Scientist: The target is a CinA C-terminal domain-containing protein, possibly just one domain of it: MFALAKQVGERLATLRKSLAVAESCTGGLLGAAVTDVPGSSAYFLGGVISYADQVKLDQVRVPEATLRRYGAVSEQTAAAMASGVRALLHADVGVSITGVAGPDAEGAKPVGLTFIGIAAATVSTHRFQWTGDRWDNRRRSVIAALELLVRAPEL

The starting design is a 79-residue minibinder: MTDEELEKLYEEYKEPFKEFYKSFKSEEDVKENDPEKIRKFVKEYKLDKDTIRVLQRDLDEDTLLSLNILNALYNELKV

Predicted structure:
Amino acid sequence: MFALAKQVGERLATLRKSLAVAESCTGGLLGAAVTDVPGSSAYFLGGVISYADQVKLDQVRVPEATLRRYGAVSEQTAAAMASGVRALLHADVGVSITGVAGPDAEGAKPVGLTFIGIAAATVSTHRFQWTGDRWDNRRRSVIAALELLVRAPEL
Amino acid sequence: MTDEELEKLYEEYKEPFKEFYKSFKSEEDVKENDPEKIRKFVKEYKLDKDTIRVLQRDLDEDTLLSLNILNALYNELKV
């Protein structure tokens, strides 16, 4: 986790690009992982823990129609969260995580279903199906977000 | 800018934004970069990043396509 967060920081610093994050099921763990790197204030602006749907609507501007049609755990909501937090904080790069950490499913959506959005040169979404417990799924989601930020072709 | 000021701005420009969104056929169309089309819209309507936040809130179209269009507008404004 720390090695990946350090690589993300080196890449963002080289590109002279800022980062904002929108978290749901991860509850602030992505922001914590990013800020574990000394000097992260040079590129990390902060984020929103859009845990409740109302925070997704009001703060990160996920469209009401998107939440109604696709739900909070969807590629559409992940894309809107990443785009929304980027615009809110005037960042170059926005990253979002929304998923079902467990122990209970969310309607028809199984435990471990997770979407990560990246709003950068393009808007991309990435689907994961984790098989761990609540703690594992949340941490795997943070690692996946950091890996995507290291490997994205263009930020 | 206040949320009230942003809402007033959106009411002035929402119909032009609808026509602009309809002018794109797909995410590939947006990604193939028609930078002239994006730049013209930004300049004509004096868009800013607060406008992008208002436009995102009230999307009723194809979410992913609309967000890719807003992304192109946003990237034009970062300069």

Where do they meet?

Colleague: Binder helices 4 and 5 cover a helical target surface rich in small residues, including Ala79, Ala80, Ser83 and Gly84. Around it lie the target's Arg61, Glu75, Arg86 and a loop containing Ala120 and Ala121. These complexes are modeled, and every binding outcome is a prediction drawn from them, not a measurement.

Scientist: The first trial is Arg53→Asp + Thr63→Gln. Binder Arg53 rests against target Ala87, Leu88 and the similarly charged Arg61, while Thr63 hydrogen-bonds to target Thr66 and touches Gln76. How well does this variant bind?

Colleague: Probably far less well, and no reliable pose emerges. Aspartate might relieve charge repulsion at the cost of packing, but either mutation could be responsible.

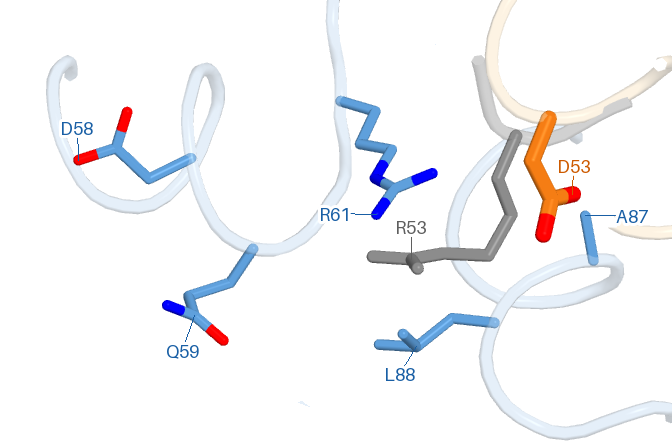
Arg53→Asp near target Arg61, Ala87 and Leu88, with the old side chain gray, the new one orange and target residues blue. These views use one predicted model apiece and draw its polar contacts as dashes; the text counts only contacts that most of the models share.

Scientist: Binder Leu67, on helix 5, covers target Ala79 and Ala80. What happens to affinity with Leu67→Ala?

Colleague: Predicted affinity falls. Alanine only grazes target Ala79, Ser83 and Val123, and contacts with Gly84 and Pro63 disappear elsewhere. Such small target residues probably need the binder to supply the nonpolar bulk.

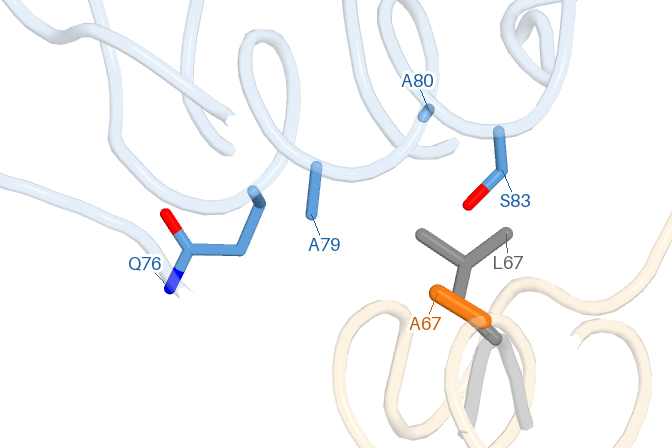
Leu67→Ala opposite target Ala79, Ala80 and Ser83.

Scientist: Binder Asp3, on helix 1, brushes target Arg61. Gln56, on helix 4, touches target Ser83 and hydrogen-bonds to the backbone of Arg61, Ala80 and Gly84. Is Asp3→Tyr + Gln56→Phe likely to make the binder stickier?

Colleague: No, likely much less sticky, with no dependable pose. Phenylalanine cannot reproduce glutamine's hydrogen bonds and may be too bulky here, though its effect isn't isolated.

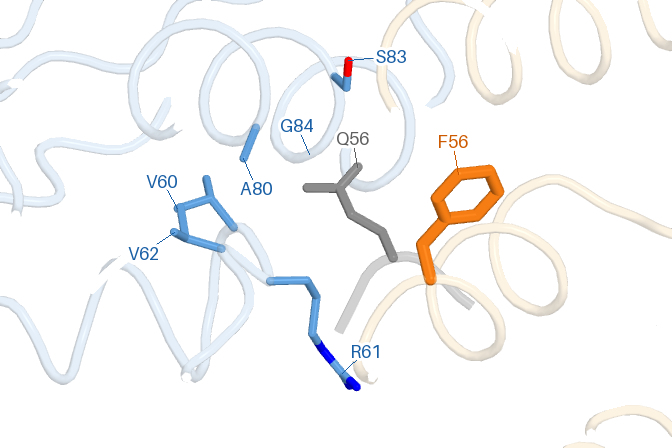
Gln56→Phe overlaid on the earlier pose, near target Arg61, Ala80 and Gly84.

Scientist: Binder Asn71 hydrogen-bonds to target Arg86 and the backbone of Ala120 and Ala121, and touches Val123. Weaker or stronger with Asn71→Asp?

Colleague: Far weaker in the prediction, which finds no convincing placement. An acid looks attractive beside arginine, but aspartate lacks the amide hydrogens that asparagine probably donates to the loop's backbone oxygens.

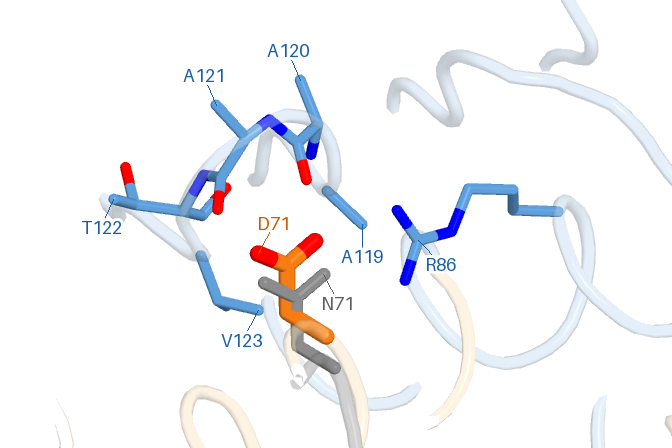
Asn71→Asp overlaid on the earlier pose, near target Arg86, Ala120 and Ala121.

Scientist: Binder Arg57 lies against the like-charged target Arg61, and Leu64 against target Glu75 and Gln76. How well does the design bind after Arg57→Ile + Leu64→Arg?

Colleague: Probably less well. Ile57 skims target Pro63, and Arg64 forms a salt bridge with target Glu75. Despite some gains elsewhere, binder Asn75 loses hydrogen bonds to target Arg86 and Ala120. The new charge pair apparently cannot repay the lost bonds and packing.

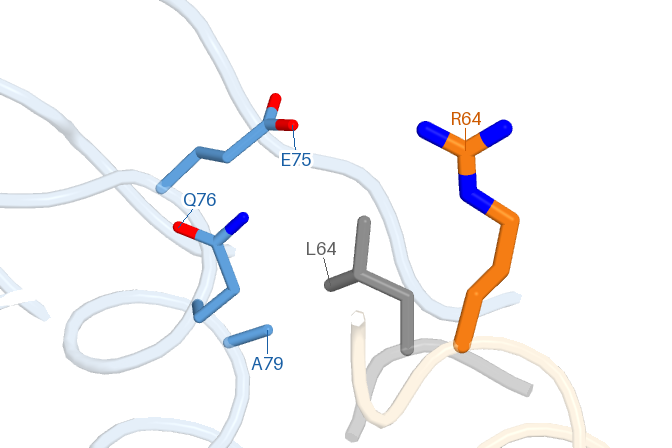
Leu64→Arg beside target Glu75 and Gln76.

Scientist: Binder Tyr74 lies on target Arg86 and Ala87, hydrogen-bonding to the backbone of Arg86 and Ala91, while Thr63 bonds to target Thr66. What does Thr63→Trp + Tyr74→Phe do to affinity?

Colleague: It is expected to fall. Trp63 spreads over target Glu75, Gln76, Ala79 and Thr125, and Phe74 keeps the ring's contacts, adding target His90. Both hydroxyls are gone, however, and binder Leu64 loses its packing. Any of those losses could matter.

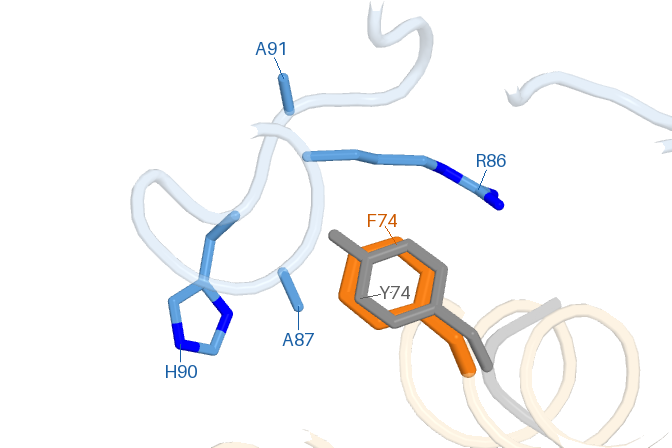
Tyr74→Phe among target Arg86, Ala87, His90 and Ala91.

Scientist: Would Leu64→His alone, changing the contact with target Glu75 and Gln76, make the binder stickier?

Colleague: No, likely less sticky. Histidine keeps only Glu75, and binder Thr63 stops nestling against target Thr66. Leucine's shape may better suit the carbon stems of Glu75 and Gln76.

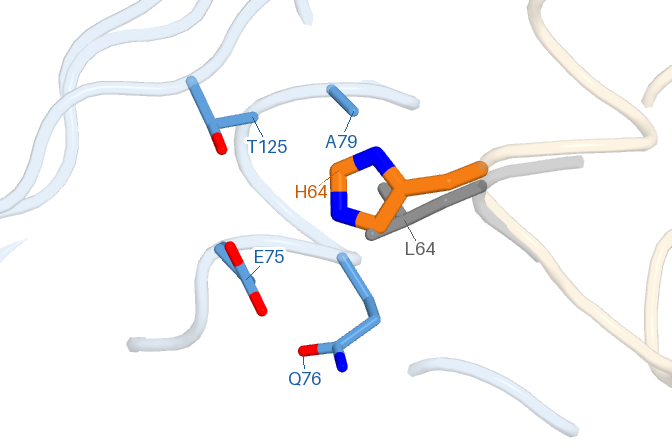
Leu64→His near target Glu75 and Gln76.

Scientist: Thr63→Ser + Leu67→Ile changes the residues facing target Thr66 and the Ala79 and Ala80 patch. Weaker or stronger?

Colleague: Weaker, as modeled. Ser63 keeps the hydrogen bond to target Thr66 but loses the packing there, while Ile67 adds target Ser83 and Val123. Either threonine's missing methyl or isoleucine's different branching could be the cost.

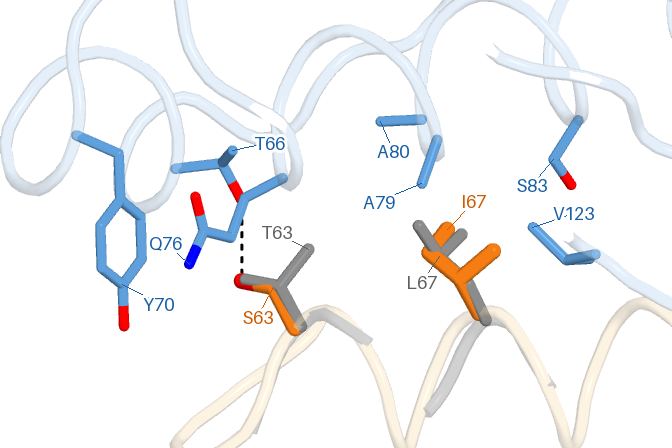
Thr63→Ser + Leu67→Ile facing target Thr66, Ala79 and Ala80.

Scientist: Binder Asp58, on helix 4, has no persistent target contact. How well does the design bind after Asp58→Tyr?

Colleague: Probably far better, and this becomes the current lead. Tyr58 makes no lasting contact either, so direct contacts don't explain it. Neighboring Arg57 now touches target Leu57 and hydrogen-bonds to its backbone, and its charge no longer crowds target Arg61, although binder Gln56 loses its bond to target Gly84. The benefit may be indirect.

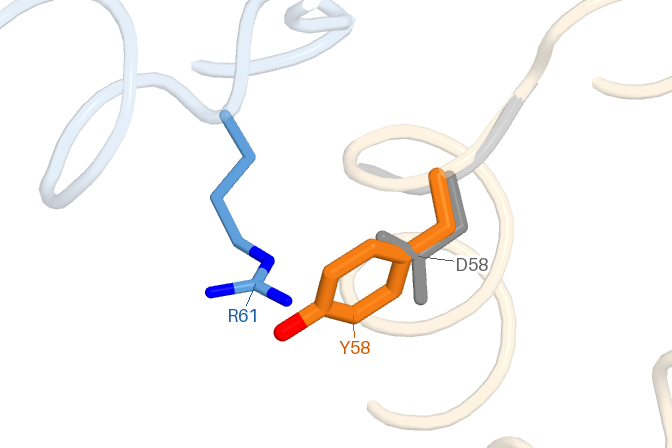
Asp58→Tyr shown with target Arg61.

Scientist: In that lead, binder Arg57 engages target Leu57 and Arg61, while Asn68 scarcely reaches target Val123. What happens to affinity with Arg57→Val + Asn68→Phe?

Colleague: Computed affinity falls sharply, leaving the pose uncertain. Valine lacks arginine's reach and hydrogen bonding, and phenylalanine might crowd the interface, but their effects can't be separated.

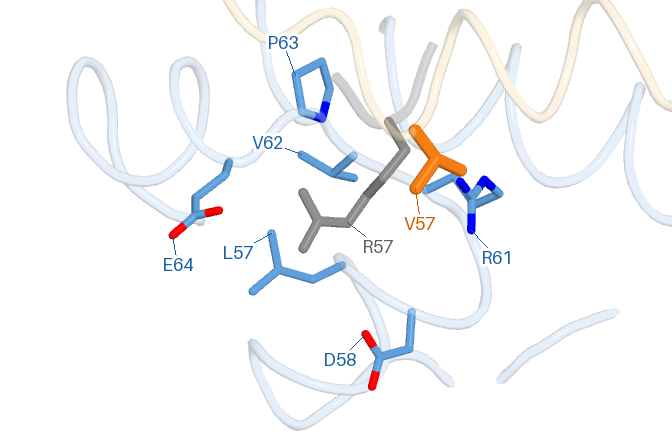
Arg57→Val overlaid on the earlier pose, near target Leu57 and Arg61.

Scientist: Binder Val54 grazes target Arg61, and Leu59, in the loop between helices 4 and 5, rests on target Pro63. Is Val54→Ala + Leu59→Met likely to be stickier?

Colleague: Yes, likely stickier, so both mutations join Tyr58 in the current lead. Each keeps the same partner, leaving the gain unexplained by contacts. Flexible methionine might fit the proline ring better, or alanine might favor the helix.

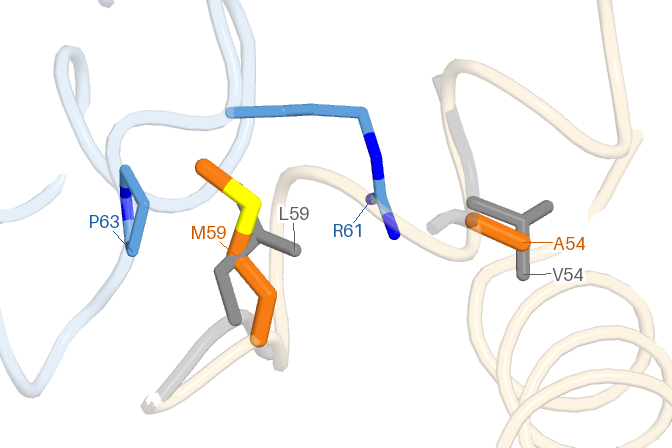
Val54→Ala + Leu59→Met beside target Arg61 and Pro63.

Scientist: Binder Gln56 now sits against target Ser83 and Gly84. Weaker or stronger with Gln56→Lys?

Colleague: Much weaker by prediction, without a settled pose. Lysine probably brings a positive charge into a snug site near target Arg61, with nothing to balance it.

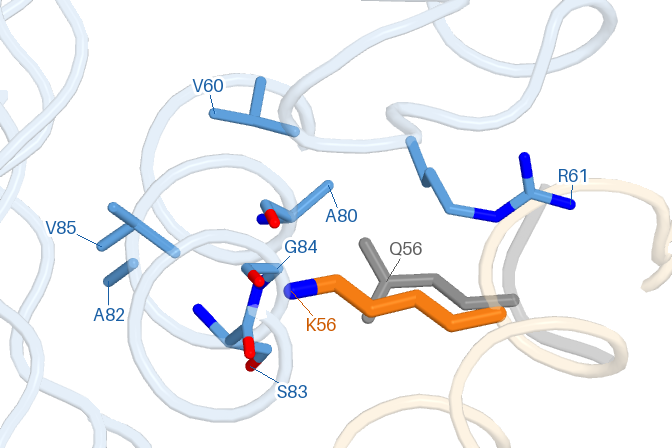
Gln56→Lys overlaid on the earlier pose, near target Arg61, Ser83 and Gly84.

Scientist: Gln56→Tyr + Lys78→Asn changes that same glutamine and a helix 5 lysine with no regular target partner. How well does it bind?

Colleague: Probably less well than the current lead. Tyr56 touches target Ser83 and Ala87 but leaves Gly84, and Asn78 just brushes target Ala91 and Asp92. The ring may fit less closely than glutamine, though Asn78 could contribute.

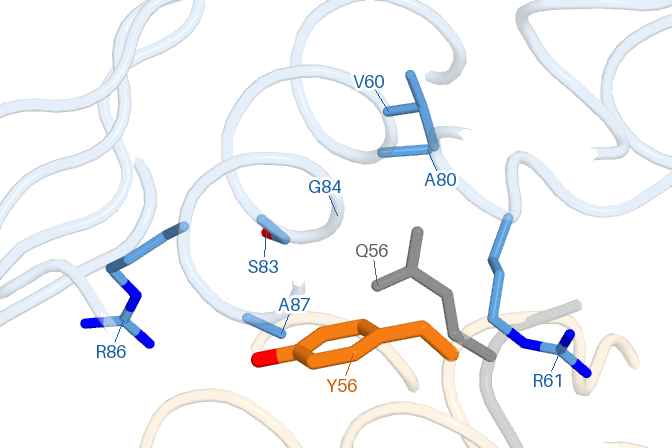
Gln56→Tyr near target Ser83, Gly84 and Ala87.

Scientist: Binder Tyr74 still covers target Arg86 and Ala87 and bonds to the nearby backbone. What happens to affinity with Tyr74→Asp?

Colleague: Predicted affinity drops steeply, and no pose is trustworthy. Aspartate presumably can neither reach those backbone groups nor replace the ring's surface, whatever its attraction to arginine.

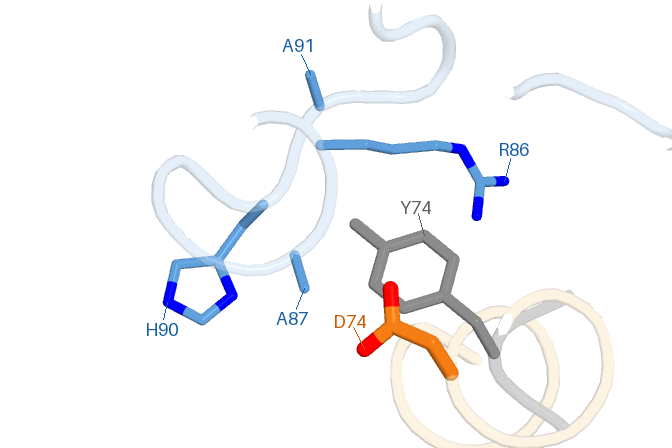
Tyr74→Asp near target Arg86, Ala87 and Ala91.

Scientist: Is Leu67→Val, over target Ala79 and Ala80, likely to make the binder stickier?

Colleague: No, likely about unchanged, so the current lead keeps leucine. Valine covers both alanines and adds target Val123. Elsewhere, a hydrogen bond to target Ser83 appears and one to Ala121 goes. Unlike alanine, valine seems large enough for this patch.

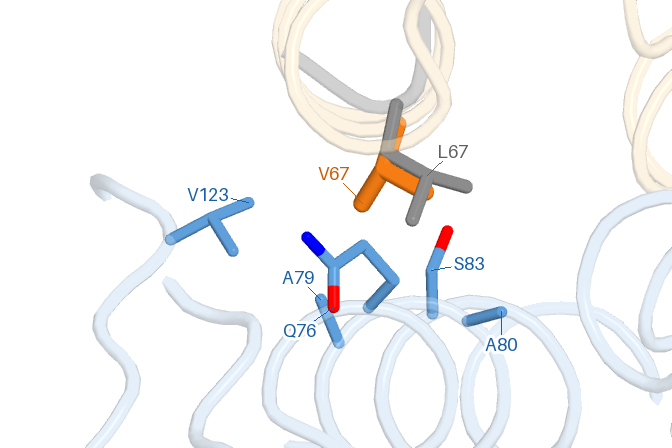
Leu67→Val opposite target Ala79, Ala80 and Val123.

Scientist: Back at the glutamine against target Ser83 and Gly84, is the binder weaker or stronger with Gln56→Arg?

Colleague: Far weaker in the model. Arg56 touches target Ser83 and hydrogen-bonds to the backbone of Arg61 and Ala80. However, binder Lys49 leaves target His90, and binder Arg53 loses its backbone bond to target Arg61 and its contact with Ala87. Accommodating a long, charged residue probably disturbs helix 4.

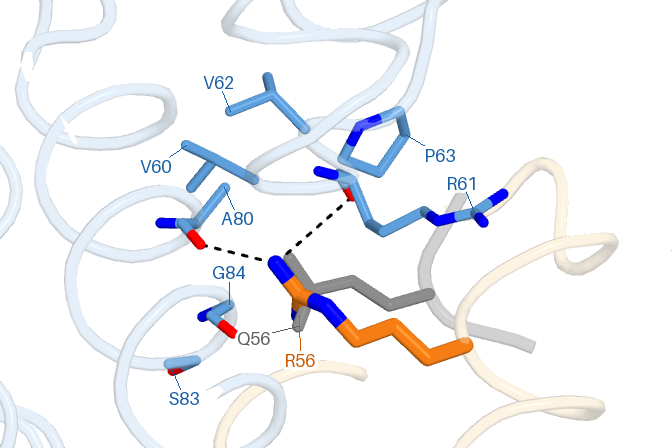
Gln56→Arg among target Arg61, Ala80 and Ser83.

Scientist: Binder loop residue Glu61 lightly contacts target Arg69, and Leu64 still lies on target Glu75 and Gln76. How well does Glu61→Asp + Leu64→Arg bind?

Colleague: Probably far less well, with no clear placement. This fits a preference for leucine at 64, although the shorter loop side chain may also hurt.

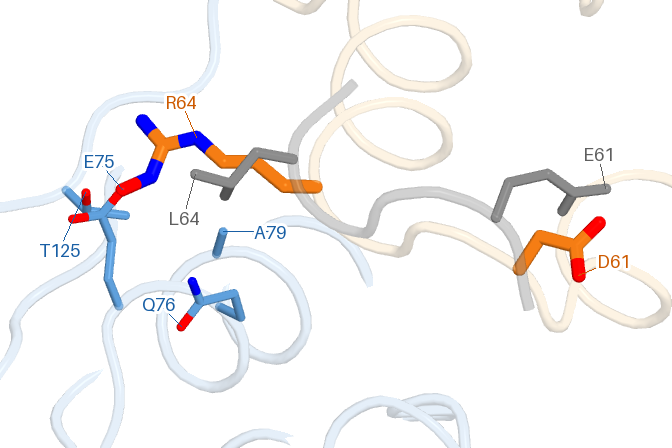
Glu61→Asp + Leu64→Arg shown with target Glu75 and Gln76.

Scientist: Binder Arg57 now leans on target Arg61. What happens to affinity when it changes along with that leucine, in Arg57→Asn + Leu64→Val?

Colleague: Expected affinity falls a long way. Asn57 still meets target Arg61, but Val64 hardly reaches target Glu75, and binder Met59 leaves target Pro63. Thinner packing is a plausible cause, with neither mutation isolated.

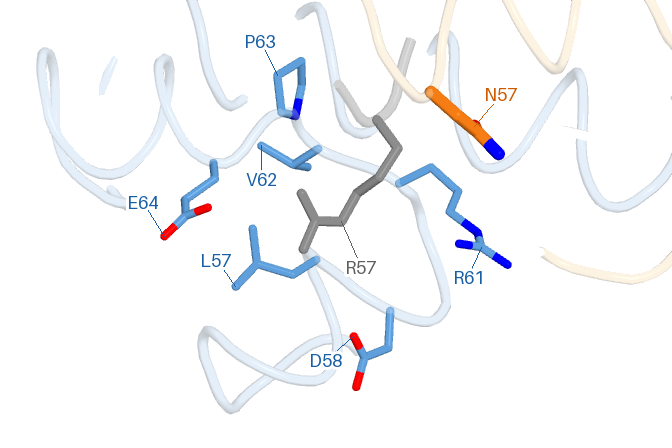
Arg57→Asn near target Leu57, Arg61 and Pro63.

Scientist: Which design ranks highest overall?

Colleague: The one carrying Val54→Ala + Asp58→Tyr + Leu59→Met, which has a confidently modeled interface and is predicted to bind far better than the start: MTDEELEKLYEEYKEPFKEFYKSFKSEEDVKENDPEKIRKFVKEYKLDKDTIRALQRYMDEDTLLSLNILNALYNELKV

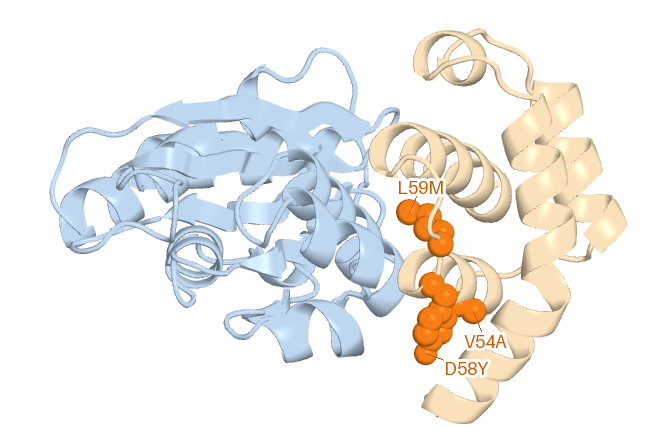
The final complex, with the target pale blue, the binder pale orange and the side chains that differ from the start as orange spheres.

Scientist: What does this target want from a binder?

Colleague: The predictions favor neutral amides at two key binder positions: Gln56 against target Ser83 and Gly84, and Asn71, which joins binder Asn75 in bonding to target Arg86 and the Ala120 and Ala121 backbone. They favor keeping Tyr74 and Thr63, each combining packing with a hydrogen-bonding hydroxyl. The nonpolar contacts do best with leucine at binder position 64 and leucine or valine at 67.

Near target Arg61 and Pro63, they favor a binder that retains Arg53 and Arg57, although those change only in paired mutations, and that carries Tyr58 plus the Ala54 and Met59 combination. They disfavor positive or aromatic residues at 56, aspartate at 71 or 74, and alanine at 67. Across these models, preserving close fit and backbone hydrogen bonds appears to matter more than matching the target's charges.